The starting design was a 126-residue nanobody set against the UPF0235 protein KGY41_05715 from Desulfovermiculus.

Target: MYKADQCIQPQSQGCQIRIWVQPGAKKTELAGLYQGCIKVRLKAPPVDNKANRELVAFLAHTLGLKPRHIRLTSGQNSRKKIFHIQMDAQPDVSSLRRALCP

Starting nanobody: QVQLVESGGGLVQAGGSLRLSCAVSGRTDNIIIYGWFRQAPGKEREFVATISAPGGRTLYADSVKGRFTISRDTAKNMVFLQMNSLKIEDTALYYCAVRTRPGPGRAYELSAYDYWGQGTQVTVSS

Predicted structure:
Amino acid sequence: MYKADQCIQPQSQGCQIRIWVQPGAKKTELAGLYQGCIKVRLKAPPVDNKANRELVAFLAHTLGLKPRHIRLTSGQNSRKKIFHIQMDAQPDVSSLRRALCP
Amino acid sequence: QVQLVESGGGLVQAGGSLRLSCAVSGRTDNIIIYGWFRQAPGKEREFVATISAPGGRTLYADSVKGRFTISRDTAKNMVFLQMNSLKIEDTALYYCAVRTRPGPGRAYELSAYDYWGQGTQVTVSS
């Protein structure tokens, strides 16, 4: 059984999040947890820069951030993606978990 | 489920300062973004400032950058808008709002916000 804690880890000046992409959706949306990742349904296949930019924009808009605060660090052509979220203040992992795992 | 009550509005001379407060109550544990918006007479409601709950990052409308500062007191569930160097054009009804649901809507878009306060009037005189 996977917990949201496994998906979100504090890092220097932010935190890491782990995303599992479910492609072929009609709209991009959060879809709970899957295998230690935050599951996101995505319209595009997870294998090109357009899909990665769509996912970055979705995360930034949800959290009230700019896209430049969210950097893909692993999984450019993979369903399993790892992002760094840059934060000015000390990371509030609990708030981030609630926003991404409602 | 979330109640928002603004205060601190009033009449102030141009060049002056005012601090708005927003008391947030109810179910506050799922709030993602806190925002201030304003509506001048005869105009559409517009974005002023936001603060993201998870990391405290802020966004400002270009018209208020360098003059206004949004902040939070998380222990007291309060959001503030410090307004300095006020201009006649800042005259408006100022609203506090929160976003509690994820989605593609940008932080500066009204439709991203699902709870709103009743507003507090700020009037800037020459």
């Amino acid at each position: 059984m996977y917990k949201a804690d496994q998906c979100i880890q504090p890092q220097s000046q932010g935190c890491q999040i782990r995303i599992w992409v479910q492609p072929g959706a009609k709209k991009t949306e959060l879809a709970g947890l899957y295998q230690g990742c935050i599951k996101v349904r995505l319209k595009a296949p997870p294998v090109d820069n357009k899909a990665n930019r769509e996912l970055v924009a979705f995360l930034a808009h949800t959290l009230g951030l700019k896209p430049r605060h969210i950097r893909l660090t692993s999984g450019q052509n993979s369903r399993k993606k790892i992002f760094h979220i840059q934060m000015d203040a000390q990371p509030d992992v609990s708030s981030l978990r609630r926003a991404l795992c409602p | 489920q979330v109640q928002l009550v603004e205060s601190g509005g009033g009449l102030v001379q141009a060049g002056g300062s005012l601090r708005l407060s927003c008391a947030v109550s109810g179910r506050t544990d799922n709030i993602i973004i806190y925002g201030w918006f304003r509506q001048a007479p005869g105009k559409e409601r517009e974005f002023v400032a936001t603060i993201s709950a998870p990391g405290g990052r802020t966004l400002y409308a270009d018209s208020v950058k360098g003059r206004f500062t949004i902040s939070r007191d998380t222990a007291k569930n309060m959001v503030f808008l410090q307004m300095n160097s006020l201009k006649i054009e800042d005259t408006a009804l100022y609203y506090c709002a929160v976003r509690t649901r994820p989605g593609p809507g940008r932080a500066y878009e009204l439709s991203a916000y699902d709870y709103w306060g009743q507003g507090t009037q700020v009037t800037v005189s020459s």

Residues are numbered sequentially along each chain, not by an antibody convention. All structures and outcomes came from computation, with each change in binding reflecting how a prediction rated the modelled interface.

The nanobody sat across two helical stretches of the target and their neighbouring loops. Its CDR3 lay along target Phe58, His61 and Thr62, while CDR1 covered target Leu63, Gly64, Arg98 and Ala99. CDR2 reached from target Leu63, Lys66 and His69 across to the stretch between Gln86 and Leu96. Many of the hydrogen bonds involved backbone atoms. This design was the first running best.

## Mutant 1: Position 104

For P104F, predicted binding to the target was much lower. Binder Pro104, in CDR3, had rested on target Phe58 and made a backbone hydrogen bond to target His61. Phenylalanine might have offered aromatic packing, but the mutant could not be placed reliably. Either its bulk or the loss of proline's rigidity could have been responsible.

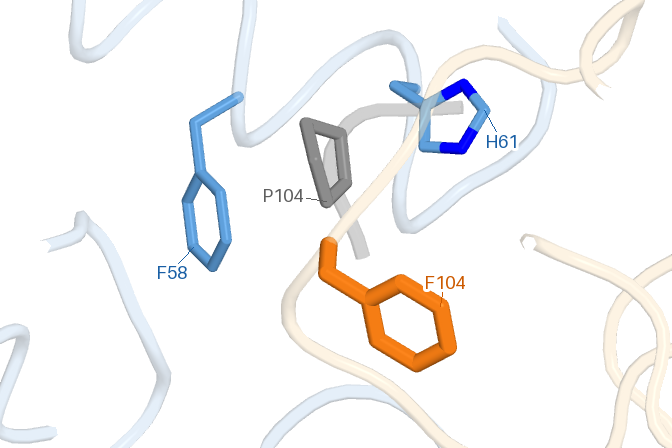
P104F beside target Phe58 and His61, with the old side chain gray, the new one orange and target residues blue. In every panel, a dashed line is a polar contact in that particular model; the text counts only contacts that most of the models share.

## Mutant 2: Positions 52 and 102

With S52V/P102L applied, binding was expected to go down sharply. Binder Ser52, in CDR2, had hydrogen-bonded to the backbone of target Leu63, and binder Pro102, in CDR3, had touched target Leu30. Valine has no hydroxyl for that bond, and leucine frees a backbone that proline restrains. No dependable complex emerged, and the pair could not show which change mattered.

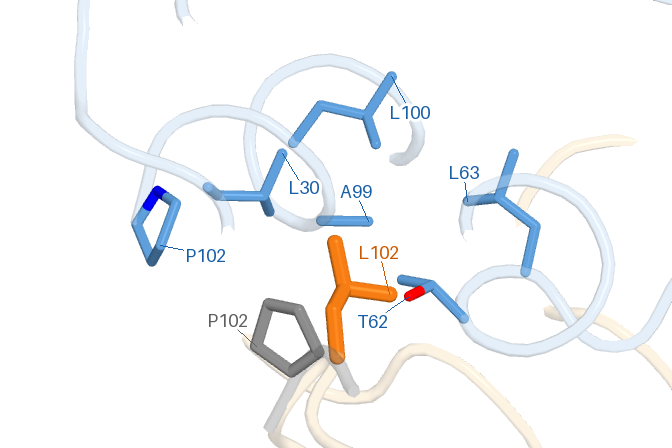
P102L, laid onto the earlier pose, near target Leu30, Thr62 and Leu63.

## Mutant 3: Position 104

The predicted effect of P104V was a large fall in binding relative to the running best. Valine is hydrophobic and close to proline in size, yet the loop's seat on target Phe58 and His61 became uncertain. Excess bulk therefore seemed an insufficient explanation at this position.

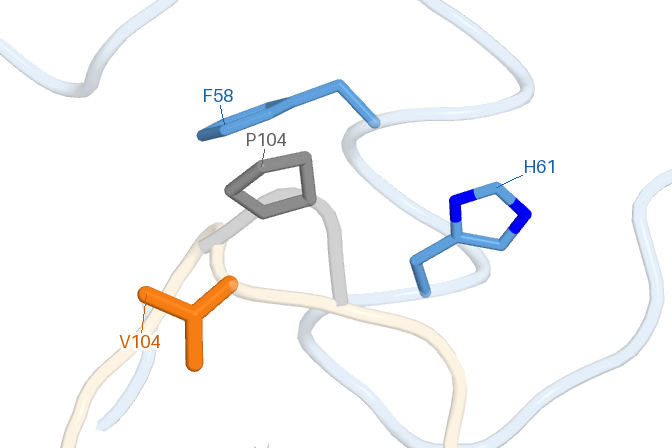
P104V, laid onto the earlier pose, beside target Phe58 and His61.

## Mutant 4: Position 104

Under P104G, modelled affinity moved steeply downward. Glycine left no side chain to meet target Phe58, and the pose was again unresolved. With large, medium and minimal replacements all faring alike, proline's ring probably served to shape the backbone for its bond to target His61.

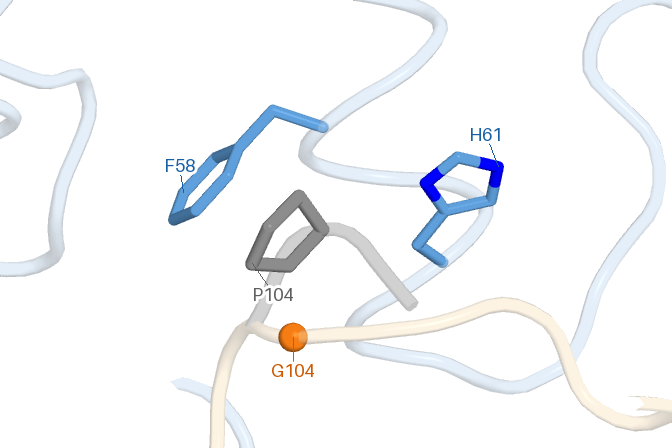
P104G beside target Phe58 and His61.

## Mutant 5: Position 32

The binder with I32W was predicted to underperform the running best by a wide margin. Binder Ile32, in CDR1, had nestled against target Leu63 and Ala99, bridging the two helical stretches. The mutant had no trustworthy pose, perhaps because a broad, rigid indole could not fit a site suited to a compact aliphatic group.

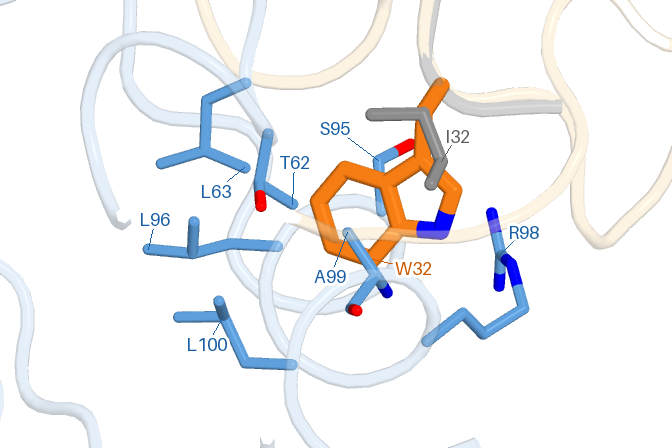
I32W, laid onto the earlier pose, among target Leu63, Leu96, Arg98 and Ala99.

## Mutant 6: Position 59

For L59H, computed binding was far lower. Binder Leu59, in CDR2, had leaned on target Lys66, whose long carbon chain can serve as a hydrophobic surface. A polar imidazole may have been a poorer partner, although the mutant's placement was too uncertain to confirm this.

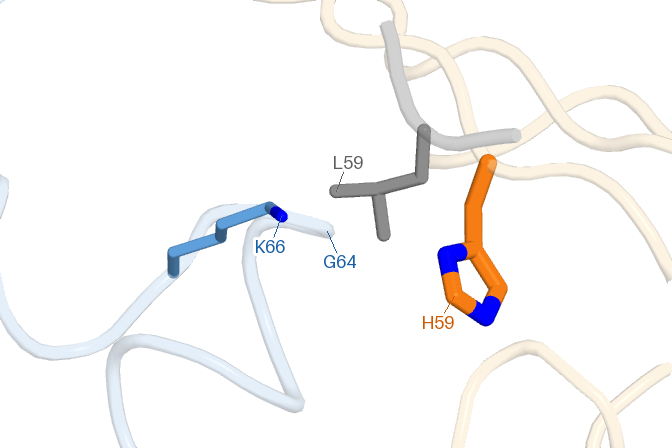
L59H near target Gly64 and Lys66.

## Mutant 7: Position 105

When G105P was applied, predicted binding went down steeply. Binder Gly105, in CDR3, had only grazed target His61, so there was little contact to lose, yet no convincing complex formed in the model. Proline removes the backbone NH and restricts torsion, which may have distorted the loop next to binder Pro104.

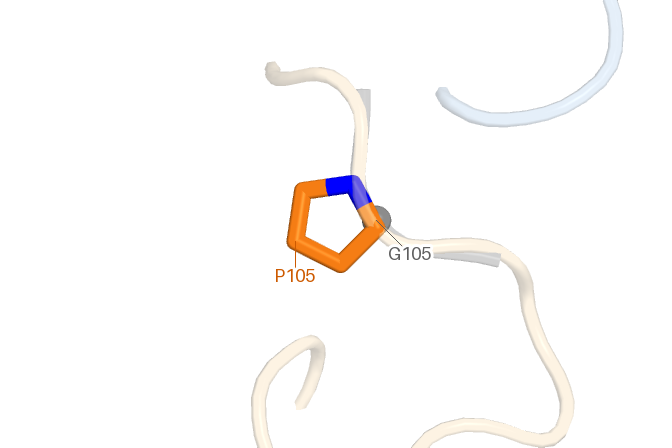
G105P, laid onto the earlier pose, with no target residue close enough to draw.

## Mutant 8: Position 105

G105L left predicted binding comparable to that of the running best, which stayed in place. Leucine, like glycine, only brushed target His61. The position evidently had room for a side chain but gained nothing from this one, supporting the idea that proline's difficulty lay in the backbone.

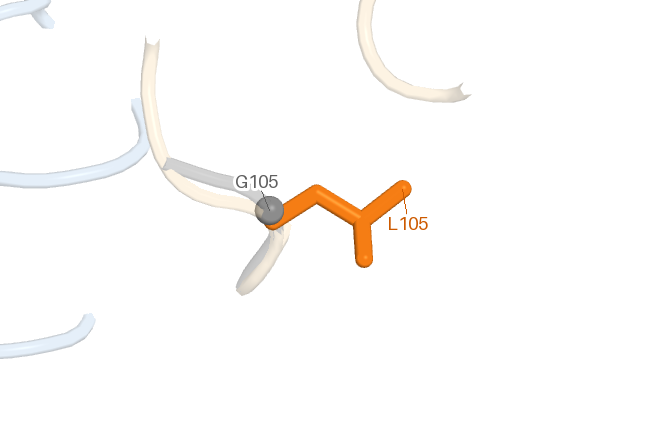
G105L, with no target residue close enough to draw.

## Mutant 9: Position 102

Under P102L alone, expected affinity moved far downward. Leucine could in principle have continued binder Pro102's hydrophobic contact with target Leu30, but the binding mode became uncertain. This suggested a need for proline's compact shape or stiffness. The change was also enough to account for mutant 2, leaving the effect of S52V unknown.

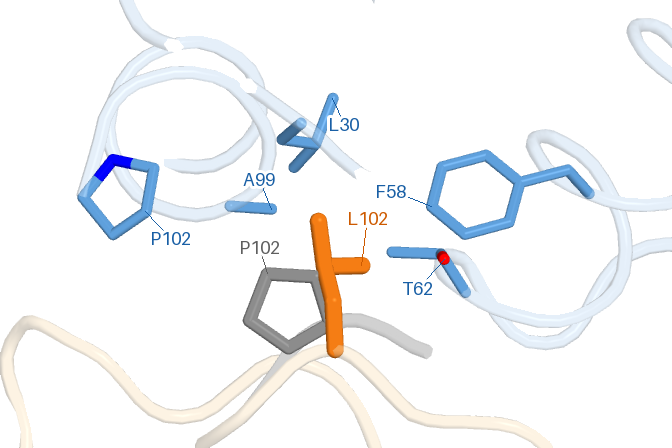
P102L, laid onto the earlier pose, near target Leu30, Phe58 and Thr62.

## Mutant 10: Position 54

The binder with P54L fell well short of the running best in predicted binding. Binder Pro54, in CDR2, had fitted against target Ser95 and Leu96 and shared a backbone hydrogen bond with target Asp92. Leucine gave no settled pose, plausibly because it both loosened the turn and demanded more space against the helix.

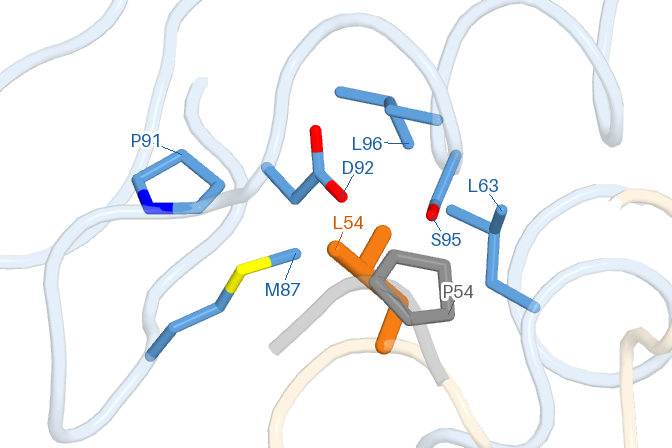
P54L among target Asp92, Ser95 and Leu96.

## Mutant 11: Positions 54 and 55

For P54G/G55F, modelled binding was much lower. Binder Pro54 and Gly55 had met target Asp92 and Ala89, respectively, backbone to backbone. The changes removed a rigid ring and put a large side chain where there had been none. Either could have upset this close approach, and with no reliable pose their effects could not be separated.

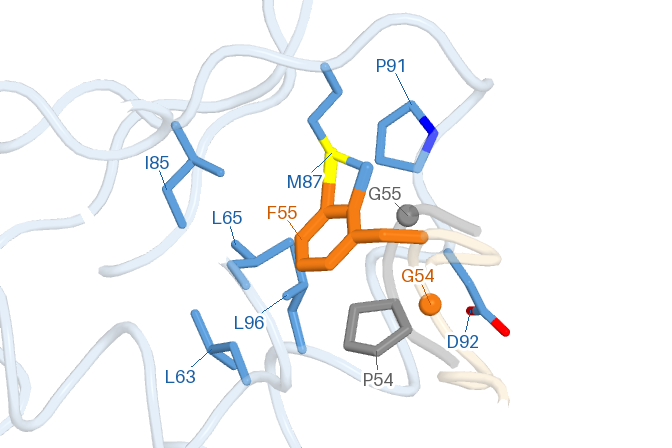
P54G/G55F near target Met87, Pro91, Asp92 and Leu96.

## Mutant 12: Position 99

With R99K applied, binding was predicted to drop sharply. Binder Arg99, in CDR3, had hydrogen-bonded to the backbone of target His61. Lysine kept the positive charge, but the complex was no longer well defined. Arginine's longer reach and planar array of hydrogen-bond donors probably mattered more than charge alone.

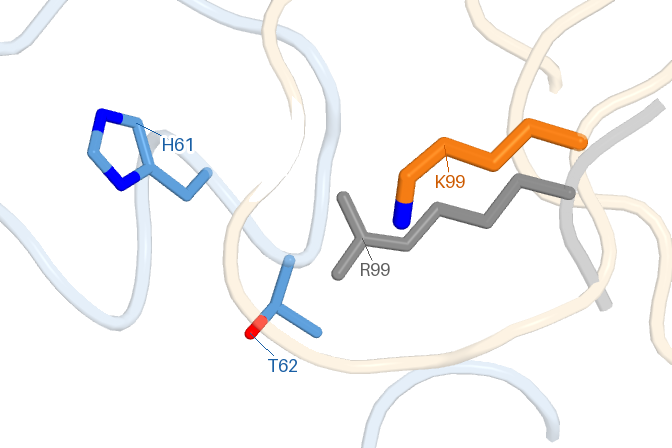
R99K beside target His61 and Thr62.

## Mutant 13: Position 103

The computed effect of G103E was a marked reduction in binding. Binder Gly103, between the CDR3 prolines, had made a backbone hydrogen bond to target Thr62. Glutamate left the pose in doubt. Glycine may have allowed a bend or a tight approach that a long, charged side chain could not.

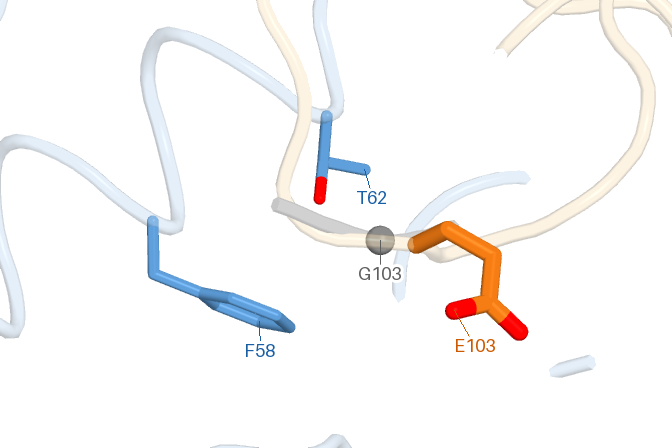
G103E, laid onto the earlier pose, near target Phe58 and Thr62.

## Mutant 14: Position 106

Under R106S, predicted affinity moved upward, and this mutant became the running best. Binder Arg106, in CDR3, had lain against target His61, and serine kept that contact. Elsewhere, binder Arg57 gained packing on target Met87, while binder Pro54 lost its backbone bond to target Asp92. These shifts did not clearly explain the gain, though a small side chain may have settled more easily beside the histidine.

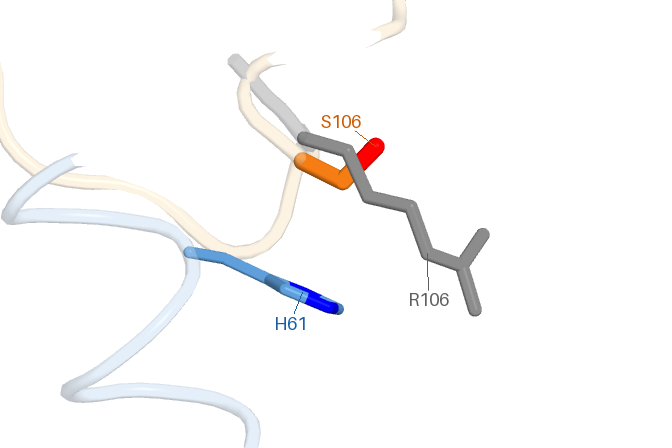
R106S beside target His61.

## Mutant 15: Positions 33 and 105

The binder with I33Y/G105T was expected to bind far more weakly than the running best. Binder Ile33, in CDR1, had covered target Leu63 and Gly64, whereas binder Gly105 scarcely reached target His61. The mutant could not be positioned with any certainty. Since position 105 had accepted leucine, crowding by tyrosine was a plausible cause, but β-branched threonine could also have strained CDR3.

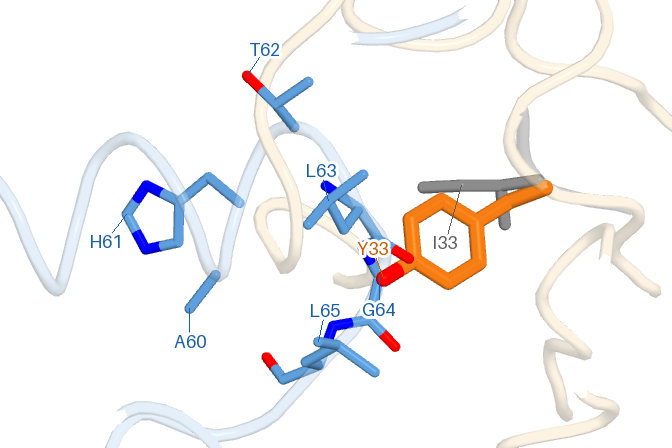
I33Y, laid onto the earlier pose, near target Thr62, Leu63 and Gly64.

## Mutant 16: Position 57

For R57S, predicted binding was higher, and the change joined R106S in the running best. Binder Arg57, in CDR2, had packed against target Leu65, His69, Met87 and Asp88, with a hydrogen bond to His69 and a salt bridge to Asp88. Serine gave these up and only skimmed Leu65, Met87 and Asp88. However, binder Pro54 regained its backbone bond to target Asp92. Removing the long side chain may have let CDR2 seat better, outweighing a salt bridge that would have had to compete with water.

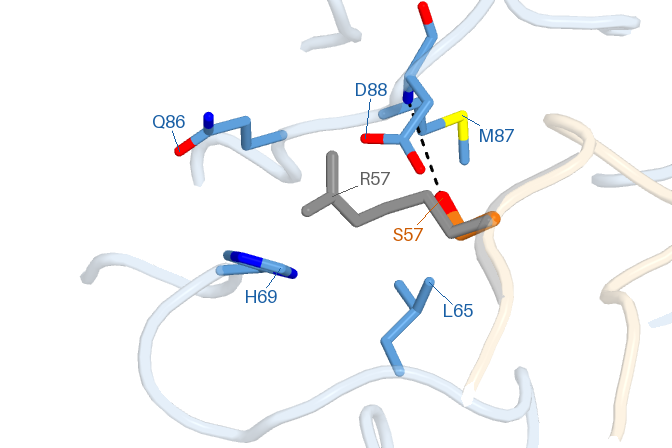
R57S near target Leu65, His69, Met87 and Asp88.

## Mutant 17: Positions 29 and 57

When D29K/S57T was applied, computed binding went up, and both changes were carried forward. In CDR1, binder Lys29 kept the packing and backbone hydrogen bond that Asp29 had made with target Arg98, so that contact seemed indifferent to the charge reversal. Binder Thr57 packed on target Leu65, which serine had hardly reached, probably through its extra methyl group. Binder Pro104 meanwhile lost its contact with target Phe58. Neither change was tested alone, so neither could be given the credit.

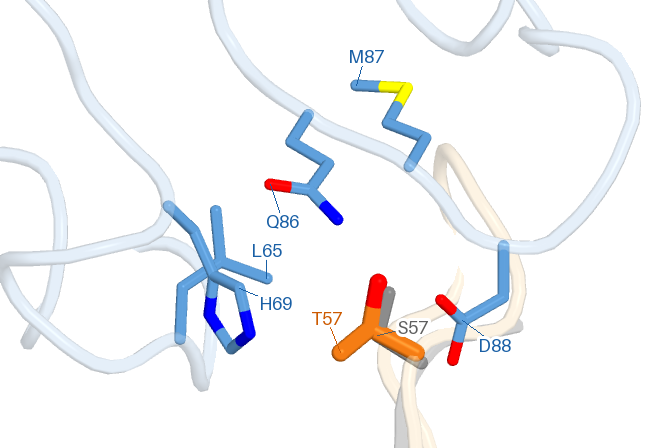
S57T near target Leu65, His69, Met87 and Asp88.

## Mutant 18: Position 106

The predicted effect of S106F was a large reduction in binding relative to the running best. Phenylalanine kept serine's contact with target His61 and also reached target Pro67. Binder Gly105 gained a backbone hydrogen bond to target His61, and binder Ala107 met target Gly64. However, binder Pro104 lost its backbone bond to His61, and binder Ile32 came away from target Thr62. The ring appeared to shift CDR3 into a less favorable register that the new contacts did not make up for.

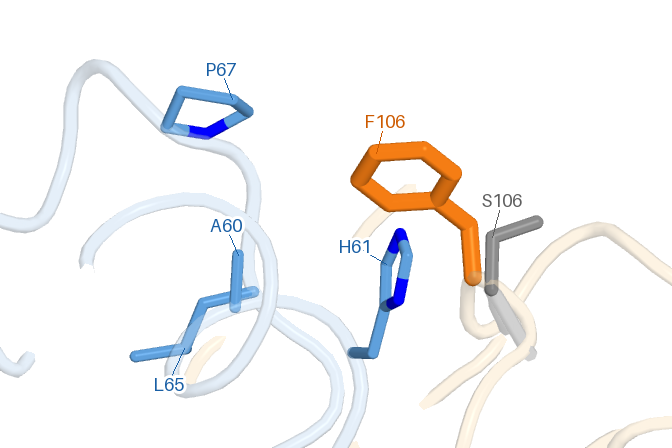
S106F near target Ala60, His61, Leu65 and Pro67.

## What the target asked of a binder

The best design overall was mutant 17, which differed from the start by D29K/R57T/R106S. Its modelled interface was well defined, and it was predicted to bind far better than the starting nanobody.

Final nanobody: QVQLVESGGGLVQAGGSLRLSCAVSGRTKNIIIYGWFRQAPGKEREFVATISAPGGTTLYADSVKGRFTISRDTAKNMVFLQMNSLKIEDTALYYCAVRTRPGPGSAYELSAYDYWGQGTQVTVSS

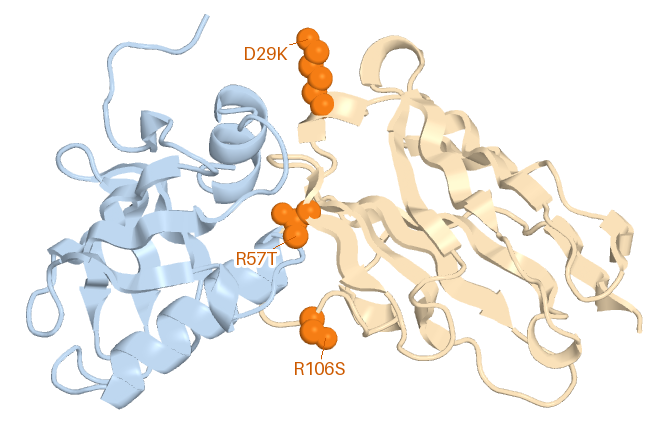
The final complex, with the target pale blue, the binder pale orange and the side chains that differ from the start as orange spheres.

The predictions favored a binder whose loops were shaped to hydrogen-bond closely with this surface, largely through backbone atoms. In CDR3, that meant Arg99 reaching the backbone of target His61, and Pro102, Gly103 and Pro104 lying along target Leu30, Thr62 and His61. In CDR2, it meant Pro54 against target Asp92, Ser95 and Leu96, with Gly55 bonded to the backbone of target Asp88 and Ala89. Binder Ser52 supplied a hydroxyl to the backbone of target Leu63, although its role was never isolated.

Medium-sized aliphatic side chains suited the hydrophobic contacts, with binder Ile32 and Ile33 around target Leu63 and binder Leu59 on target Lys66. Small side chains were favored over arginine at binder position 57, beside target Leu65, and at position 106, beside target His61. Binder position 29 accommodated either charge, and position 105 accepted glycine or leucine. In the framework, binder Lys65 lay close to the like-charged target Lys66, a possible repulsion that went untested.

The predictions argued against replacing the interface prolines or Gly103, exchanging Arg99 for lysine, or placing proline at position 105. Every mutant that introduced an aromatic ring also fared much worse. Compact side chains that preserved the fit of the loops were favored over larger ones, even those that made more contacts.